The target is a toxin of the PemK/MazF family, from a type II toxin-antitoxin system in Enterococcaceae. The site combines residues on its β-strands with the loops around them, and the binder is a 93-residue miniprotein. All structures here are computed, as is every verdict on whether binding rises, falls or holds; nothing is measured.

Target sequence: MNQNVRSNKEFSRGDIFMMNPNPTKGHEQGNYRPFIVLSEELQKFSPHMLQVAPITSQRKGYPLHVELQTLNHNVGGLVLTEHTRTIDVMAYSVSFKVIDEATTECILECKKIIDSF

Starting binder sequence: QTIDLDDETLPVGKKGESELKRLVVTLDYTDKNGEEQTVTALKNVEIAEDATEDDKFDAGMTVVDRLMDILRAESDAPGKVVLNSFGFEVLNQ

Structure prediction before any mutation:
């Protein structure tokens, strides 16, 4: 466990946060979009690594997208399970804040689909 | 649909030179007829040199919370107003 890499953020599986996944010339041009935290195992081995998936309101008819269900109803849409990725929070070097929490049922459906890949 | 917010510029950050930008907030809204709409709100912000990503996130969420309150007061269904995205645009001359 690397105690010298201190995160000021603690994310749990199911947390929903806003992130700008595509920094461009000048940070003011990027959009913050919602992501769901799906990892629990990665944090045990590397506390700065998160498995996340983007959330979109655009419905393209893909059958493997998971309808987002949250506790606070601040975020809606579909979890893009095929776009799940592992990120290093140190590479983004920003404070993340949790804006909603996915229900356990939603999290399990995401993991079921990701595990079937 | 665009929703006008008040005309006061929202300060972001505390120190140094500031730059006038436009905060663009997008929400998804299901109207009373059951049709899905995208609602855009525009807010002038003054971003100081020392503004952090947390400062910018908090400014974005302040506008989001206000817009959600407005739209949810006009809607009878919880969960019909949800956050899509927000970002900051450079104001062109």
């Amino acid at each position: 466990m690397n105690q010298n890499v201190r995160s000021n953020k603690e994310f749990s599986r199911g947390d929903i946060f806003m992130m700008n996944p595509n920094p461009t010339k000048g940070h003011e041009q990027g959009n913050y979009r919602p992501f769901i935290v799906l990892s629990e195992e990665l944090q045990k081995f590397s506390p700065h690594m998160l498995q996340v998936a983007p959330i979109t309101s655009q419905r393209k008819g893909y059958p493997l997208h998971v309808e987002l269900q949250t506790l606070n109803h601040n975020v809606g849409g579909l979890v893009l399970t095929e776009h799940t990725r592992t990120i290093d929070v140190m590479a983004y070097s920003v404070s993340f804040k949790v804006i909603d929490e996915a229900t356990t049922e939603c999290i399990l459906e995401c993991k079921k689909i990701i595990d079937s890949f | 649909q665009t929703i006008d917010l008040d005309d006061e510029t929202l300060p972001v950050g505390k120190k140094g030179e500031s730059e006038l930008k436009r905060l663009v907030v997008t929400l998804d809204y299901t109207d009373k007829n059951g049709e899905e709409q995208t609602v855009t709100a525009l807010k002038n912000v003054e971003i100081a040199e020392d503004a952090t990503e947390d400062d910018k996130f908090d400014a974005g969420m302040t506008v989001v919370d206000r817009l959600m309150d407005i739209l949810r007061a006009e809607s009878d269904a919880p969960g019909k107003v949800v956050l899509n995205s927000f970002g900051f645009e450079v104001l062109n001359q």

At the start, the binder mainly presents its first helix and fifth strand. On the helix, Phe57 rests against target Met18, Lys97 and Ile99, while Glu53, Asp54, Asp58 and Arg72 make polar contacts. On the strand, Leu83 and Phe86 both touch target Met18 and form backbone hydrogen bonds with target Asn74 and Tyr32, respectively. Each design mutates the baseline, meaning the best binder so far.

Problem: If L83K and N84Y went into the binder, would the complex be more or less stable?

Solution: Far less stable, by prediction. No reliable binding arrangement emerges. In the baseline's fifth strand, Leu83 lies against target Met18 and Asn84 hydrogen-bonds to target Ser57. A charge beside methionine or a bulky ring in place of a small amide could each be responsible, and the pair cannot be separated.

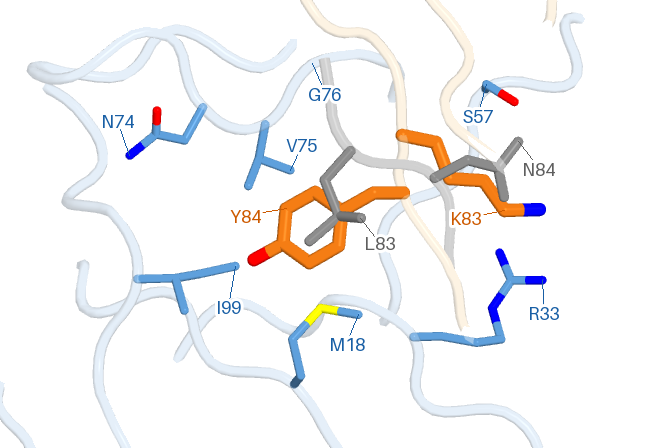
L83K and N84Y laid onto the baseline's pose near target Met18, Ser57 and Asn74, with old side chains gray, new ones orange and target residues blue. Throughout, dashed lines are the polar contacts of just the one model drawn; the text follows the consensus of the predictions, so the two can differ.

Problem: Up, down or flat: binding after F57D and N84W?

Solution: Sharply down in the prediction, again without a dependable pose. Aspartate is a poor substitute for a ring that covers target Met18 and Ile99, and tryptophan may not fit where the binder's Asn84 meets target Ser57. Either could account for the loss.

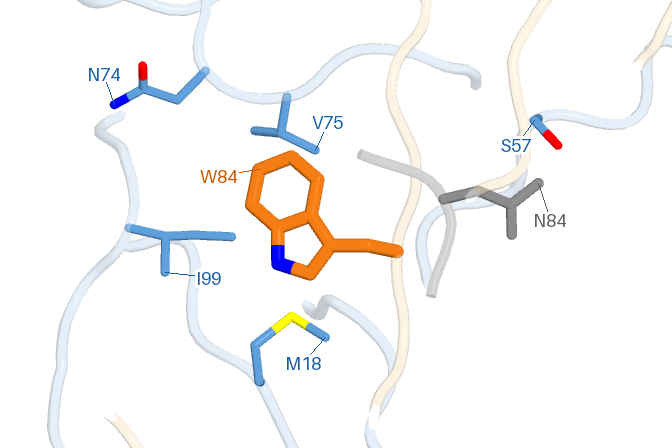
N84W with target Met18, Ser57 and Asn74.

Problem: Does F57M do anything to binding at all?

Solution: Not really; it is predicted to be neutral. Methionine keeps the helix against target Met18 and reaches Ser95, but gives up Lys97 and Ile99. The binder's Leu83 also loses its backbone bond to target Asn74. A flexible nonpolar chain seems an acceptable substitute for the ring, and the baseline stays.

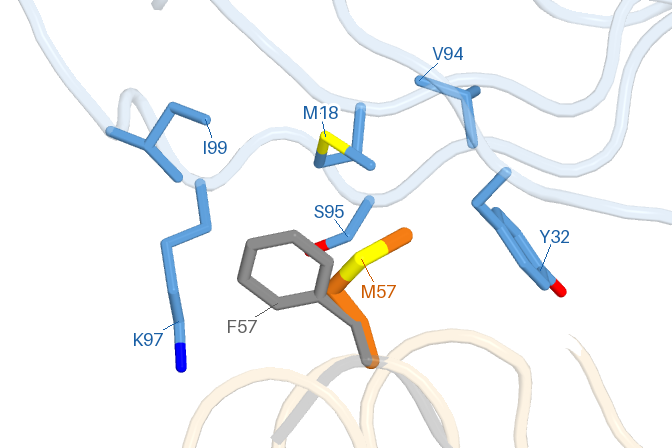
F57M with target Met18, Ser95, Lys97 and Ile99.

Problem: Will D28T and F88Y let the binder engage the target more strongly?

Solution: No, less strongly, as modelled. In the binder's third strand, Asp28 hydrogen-bonds to target Ser57, which the shorter threonine only grazes. At binder position 88, a faint touch on target Gln29 becomes one on Glu28. Hydrogen bonds to target Tyr32 and Asn74 also go. These losses plausibly matter, though neither mutation can be singled out.

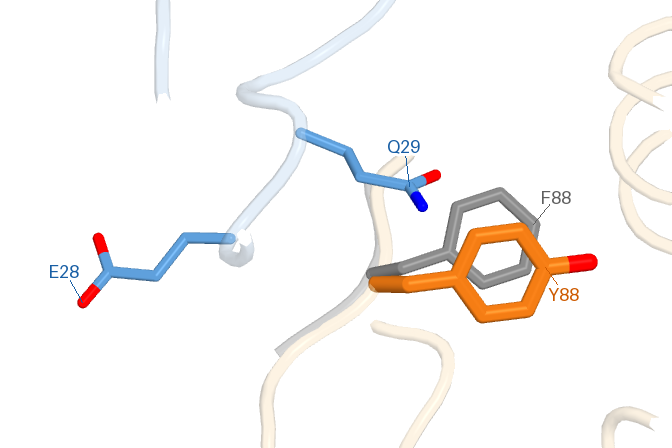
F88Y with target Glu28 and Gln29.

Problem: What does G87H do to the binding of the binder?

Solution: It leaves predicted binding about unchanged. The binder's Gly87, in the fifth strand, only brushes target Gly30 and Asn31, whereas histidine settles against Asn31. There appears to be room for a side chain here, but little reward for filling it.

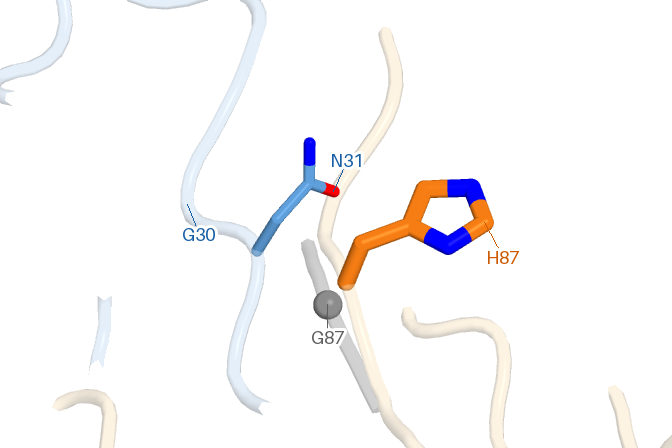
G87H with target Gly30 and Asn31.

Problem: Assuming the L83I variant were built, would it beat the baseline at binding the target?

Solution: Most likely yes, according to the prediction. Isoleucine keeps both the packing on target Met18 and the backbone bond to target Asn74, so the contacts do not explain the gain. Its β-branched side chain generally favors strands and may steady this one. L83I joins the baseline.

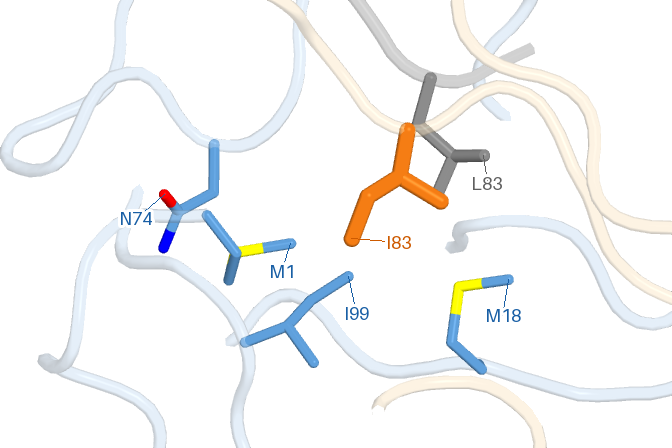
L83I with target Met18, Asn74 and Ile99.

Problem: With F86N in the binder, would the complex be more or less stable?

Solution: Much less stable, as computed, with no credible pose. The binder's Phe86 lies against target Met18 and Tyr32 while its backbone pairs with Tyr32. A small polar amide probably cannot replace the broad nonpolar face that supports this pairing.

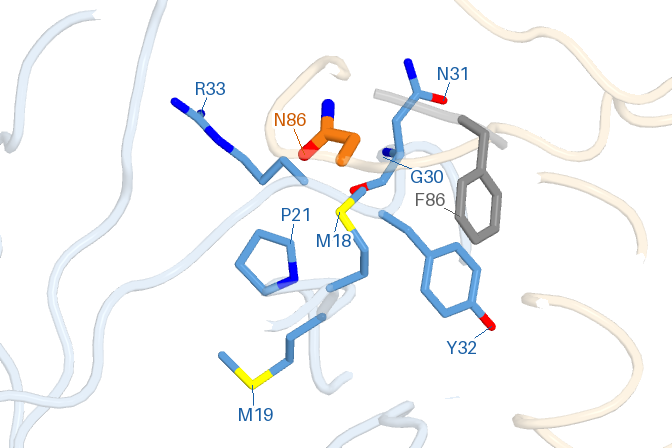
F86N laid onto the baseline's pose, with target Met18, Asn31 and Tyr32.

Problem: After D28E and R72A, is binding up, down or flat?

Solution: Down, in the model. The longer glutamate loses the binder's hydrogen bond to target Ser57. Binder Arg72, which in this baseline just grazes target Met1, becomes an alanine with no lasting contact. The pose shifts, and target Lys97 swaps its salt bridge from binder Asp58 to Asp65. Reach may matter as well as charge at position 28, but the mutations are not tested apart.

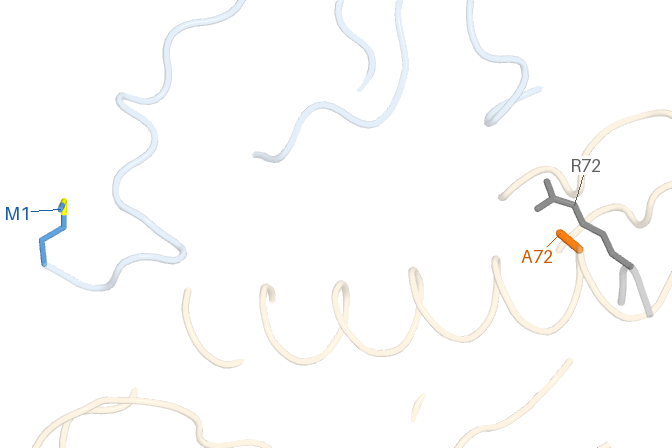
R72A with target Met1.

Problem: Does F86V make any difference to binding?

Solution: Yes, it is predicted to weaken it greatly, leaving no convincing pose. Valine is nonpolar and suits strands, yet is much smaller than phenylalanine. Taken with F86N, this suggests that spanning target Met18 and Tyr32 takes size, and perhaps an aromatic ring.

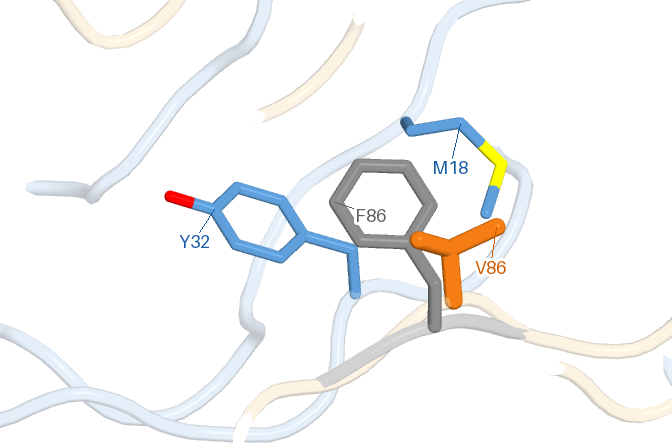
F86V with target Met18 and Tyr32.

Problem: Will F57M let the binder engage the target more strongly, now that the baseline carries Ile83?

Solution: Yes, more strongly, by prediction. Methionine keeps target Met18, Ser95 and Lys97, and exchanges Val5 and Ile99 for Tyr32 and Phe96. The binder's Asp58 loses its salt bridge, but this time the backbone bond to target Asn74 survives. The mutation was neutral alongside Leu83, so its value seems to depend on what else packs around target Met18. F57M is carried forward.

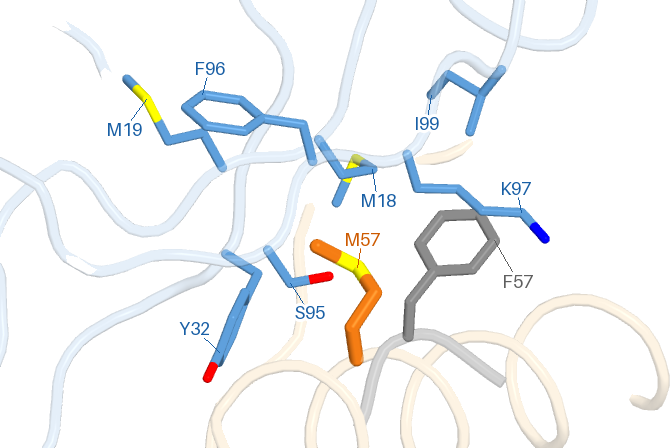
F57M with target Met18, Tyr32, Ser95, Phe96 and Lys97.

Problem: How does E36I affect the binding of the binder?

Solution: Computed binding stays about the same. In the binder's fourth strand, Glu36 only skims target Ser57, and isoleucine skims Ser57 and Arg59. A salt bridge appears between binder Lys56 and target Glu28 without evident benefit. Position 36 seems too peripheral for this change to count.

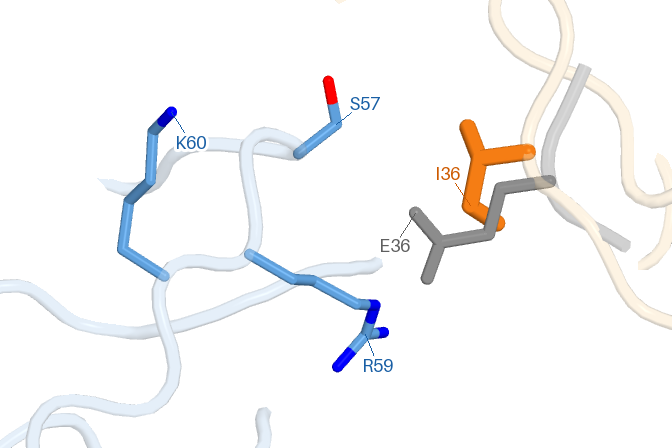
E36I with target Ser57, Arg59 and Lys60.

Problem: If the E89K variant were built, would it outdo the baseline at binding the target?

Solution: Probably not; it is expected to fall short. Neither glutamate nor lysine holds a steady target contact from this late position in the fifth strand, so the contacts offer no explanation. The charge reversal might act at longer range or within the binder.

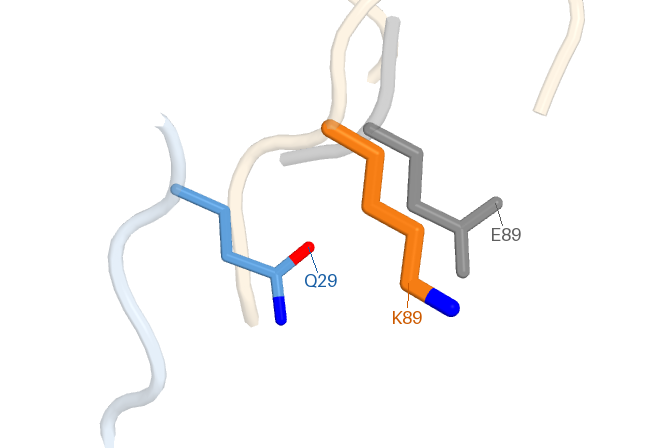
E89K with target Gln29.

Problem: If L5F and V82L went into the binder, would the complex be more or less stable?

Solution: More stable, as predicted. Binder position 5, in a loop, makes no steady target contact before or after. In the fifth strand, Leu82 keeps valine's packing on target Asn74 and Val75 but lets go of Gly76, and binder Pro78 comes to rest on target His73. A better fit along that target loop is plausible, though an indirect effect of L5F cannot be excluded. Both enter the baseline.

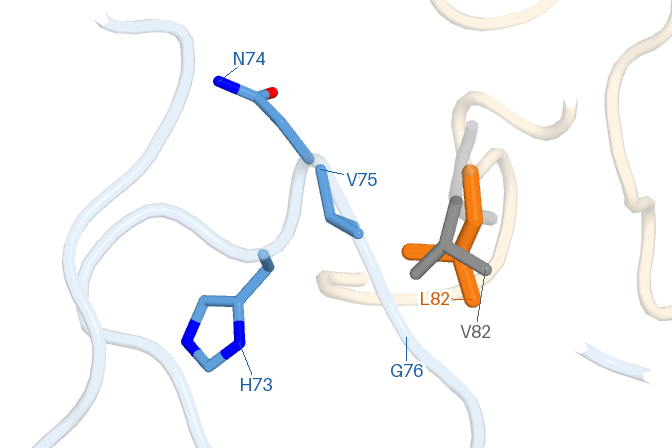
V82L with target His73, Asn74, Val75 and Gly76.

Problem: Up, down or flat: binding after G87S?

Solution: Flat, by prediction. Serine, like glycine, only brushes the target loop at Gly30 and Asn31. The binder's Phe88 gains a backbone hydrogen bond with target Gly30, showing that an added bond need not improve a design. The baseline keeps glycine.

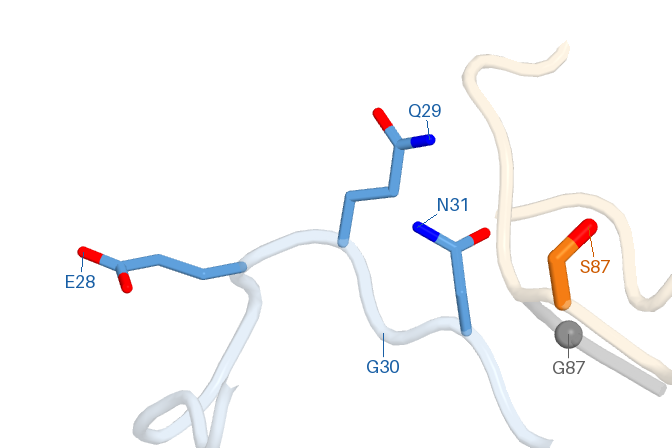
G87S with target Gln29, Gly30 and Asn31.

Problem: Does M61V change binding at all?

Solution: Yes, it weakens modelled binding. On the binder's helix, Met61 lightly touches target Met18 and Ile99, while valine leans on target Lys97 instead. The longer chain may help close off the nonpolar patch, and valine is also less comfortable in a helix.

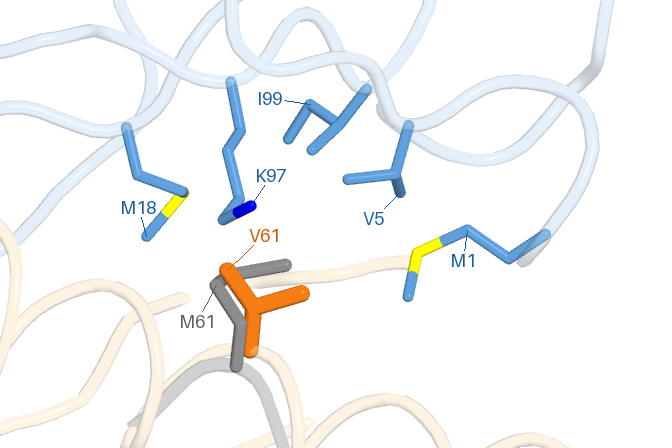
M61V with target Met18, Lys97 and Ile99.

Problem: Will E89T let the binder engage the target more strongly?

Solution: No, less strongly, as computed. The binder's Glu89 now grazes target Gln29, whereas threonine has no steady partner, and binder Pro78 leaves target His73. Both replacements at position 89 remove a negative charge, which may matter, but so faint a contact explains little.

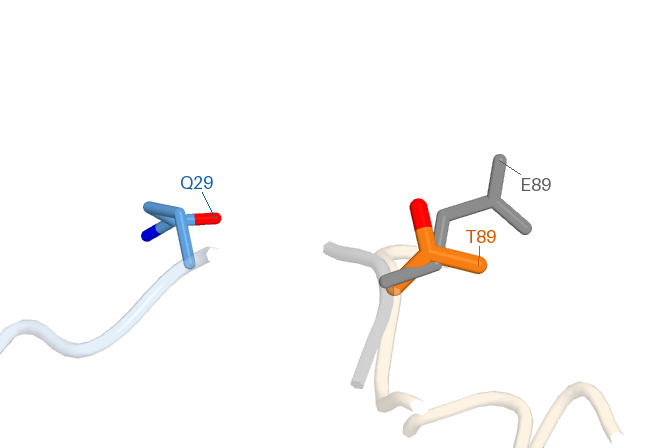
E89T with target Gln29.

Problem: What does L82K do to the binding of the binder?

Solution: It leaves predicted binding roughly unchanged. Lysine keeps leucine's packing on target Asn74 and Val75, adds Gly76 and hydrogen-bonds to the backbone of His73, while binder Pro78 loses its contact with that histidine. Lysine's hydrocarbon stem can apparently stand in for leucine here. Leu82 stays.

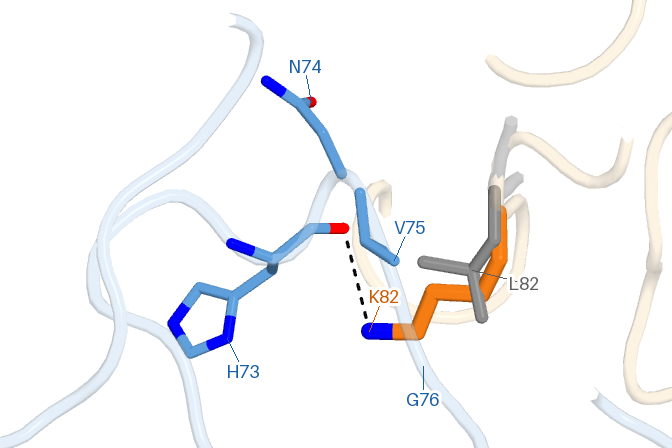
L82K with target His73, Asn74, Val75 and Gly76.

Problem: Assuming the M61E variant were built, would it beat the baseline at binding the target?

Solution: Probably not; the prediction has it falling short. Glutamate gains a salt bridge with target Lys97 in place of methionine's light contact with Met18 and Ile99. Binder Met57 also slips off target Ser95, and binder Phe88 off target Tyr32. As with valine, contact with the lysine seems not to repay the loss of a long nonpolar chain.

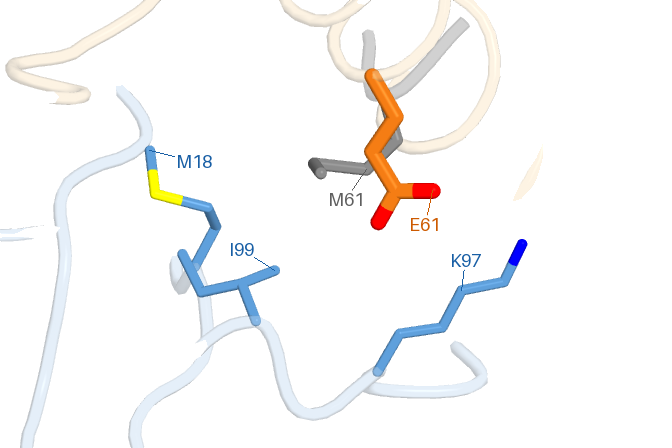
M61E with target Met18, Lys97 and Ile99.

Problem: With G87P in the binder, would the complex be more or less stable?

Solution: Far less stable, by prediction, and no trustworthy pose remains. The binder's Gly87 runs beside the target loop from Glu28 to Asn31. Since histidine and serine are tolerated, the likely trouble is the backbone: proline lacks an amide hydrogen and constrains the strand right beside binder Phe86.

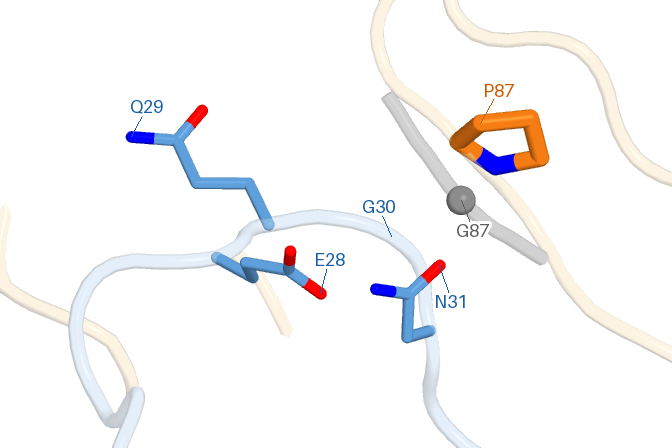
G87P with target Glu28, Gln29, Gly30 and Asn31.

The best design overall carries L5F, F57M, V82L and L83I. It is predicted to bind far better than the starting binder, with a confidently modelled interface.

Final binder sequence: QTIDFDDETLPVGKKGESELKRLVVTLDYTDKNGEEQTVTALKNVEIAEDATEDDKMDAGMTVVDRLMDILRAESDAPGKVLINSFGFEVLNQ

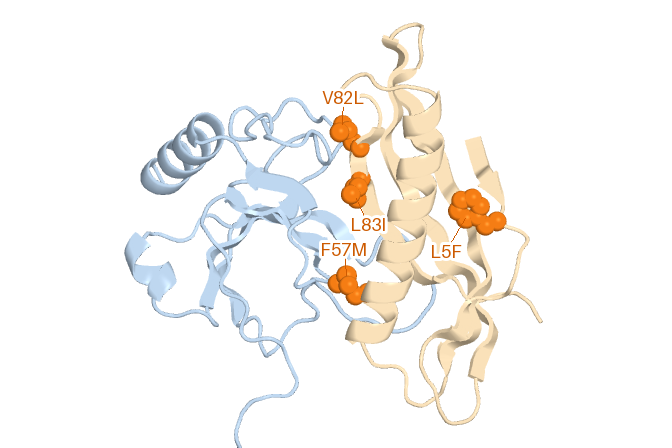
The whole final complex, with the target pale blue, the binder pale orange and side chains that differ from the start as orange spheres.

The predictions favor a binder that gathers nonpolar side chains around target Met18 and Tyr32. That means a large ring at binder position 86, isoleucine at 83 and, alongside that isoleucine, methionine at 57, with Met61 retained at the edge. They also favor an undistorted fifth strand whose backbone bonds to target Asn31, Tyr32 and Asn74. Binder position 82 accepts leucine or lysine against target Asn74 and Val75, and positions 36 and 87 allow some variety.

Around this core, the favored design has polar partners: binder Asp28 and Asn84 for target Ser57, Glu53 for target Tyr32, Asp65 for target Lys97, and Arg72 for target His73 and Asn74. Of these, Asp28, Asn84 and Arg72 are changed only in paired mutations, so their individual worth is uncertain. The predictions argue against a small side chain at binder position 86, proline at 87, giving up Met61 for contact with target Lys97, and replacing Glu89 with lysine or threonine. More tentatively, they disfavor charges at 57 or 83 and bulky rings at 84.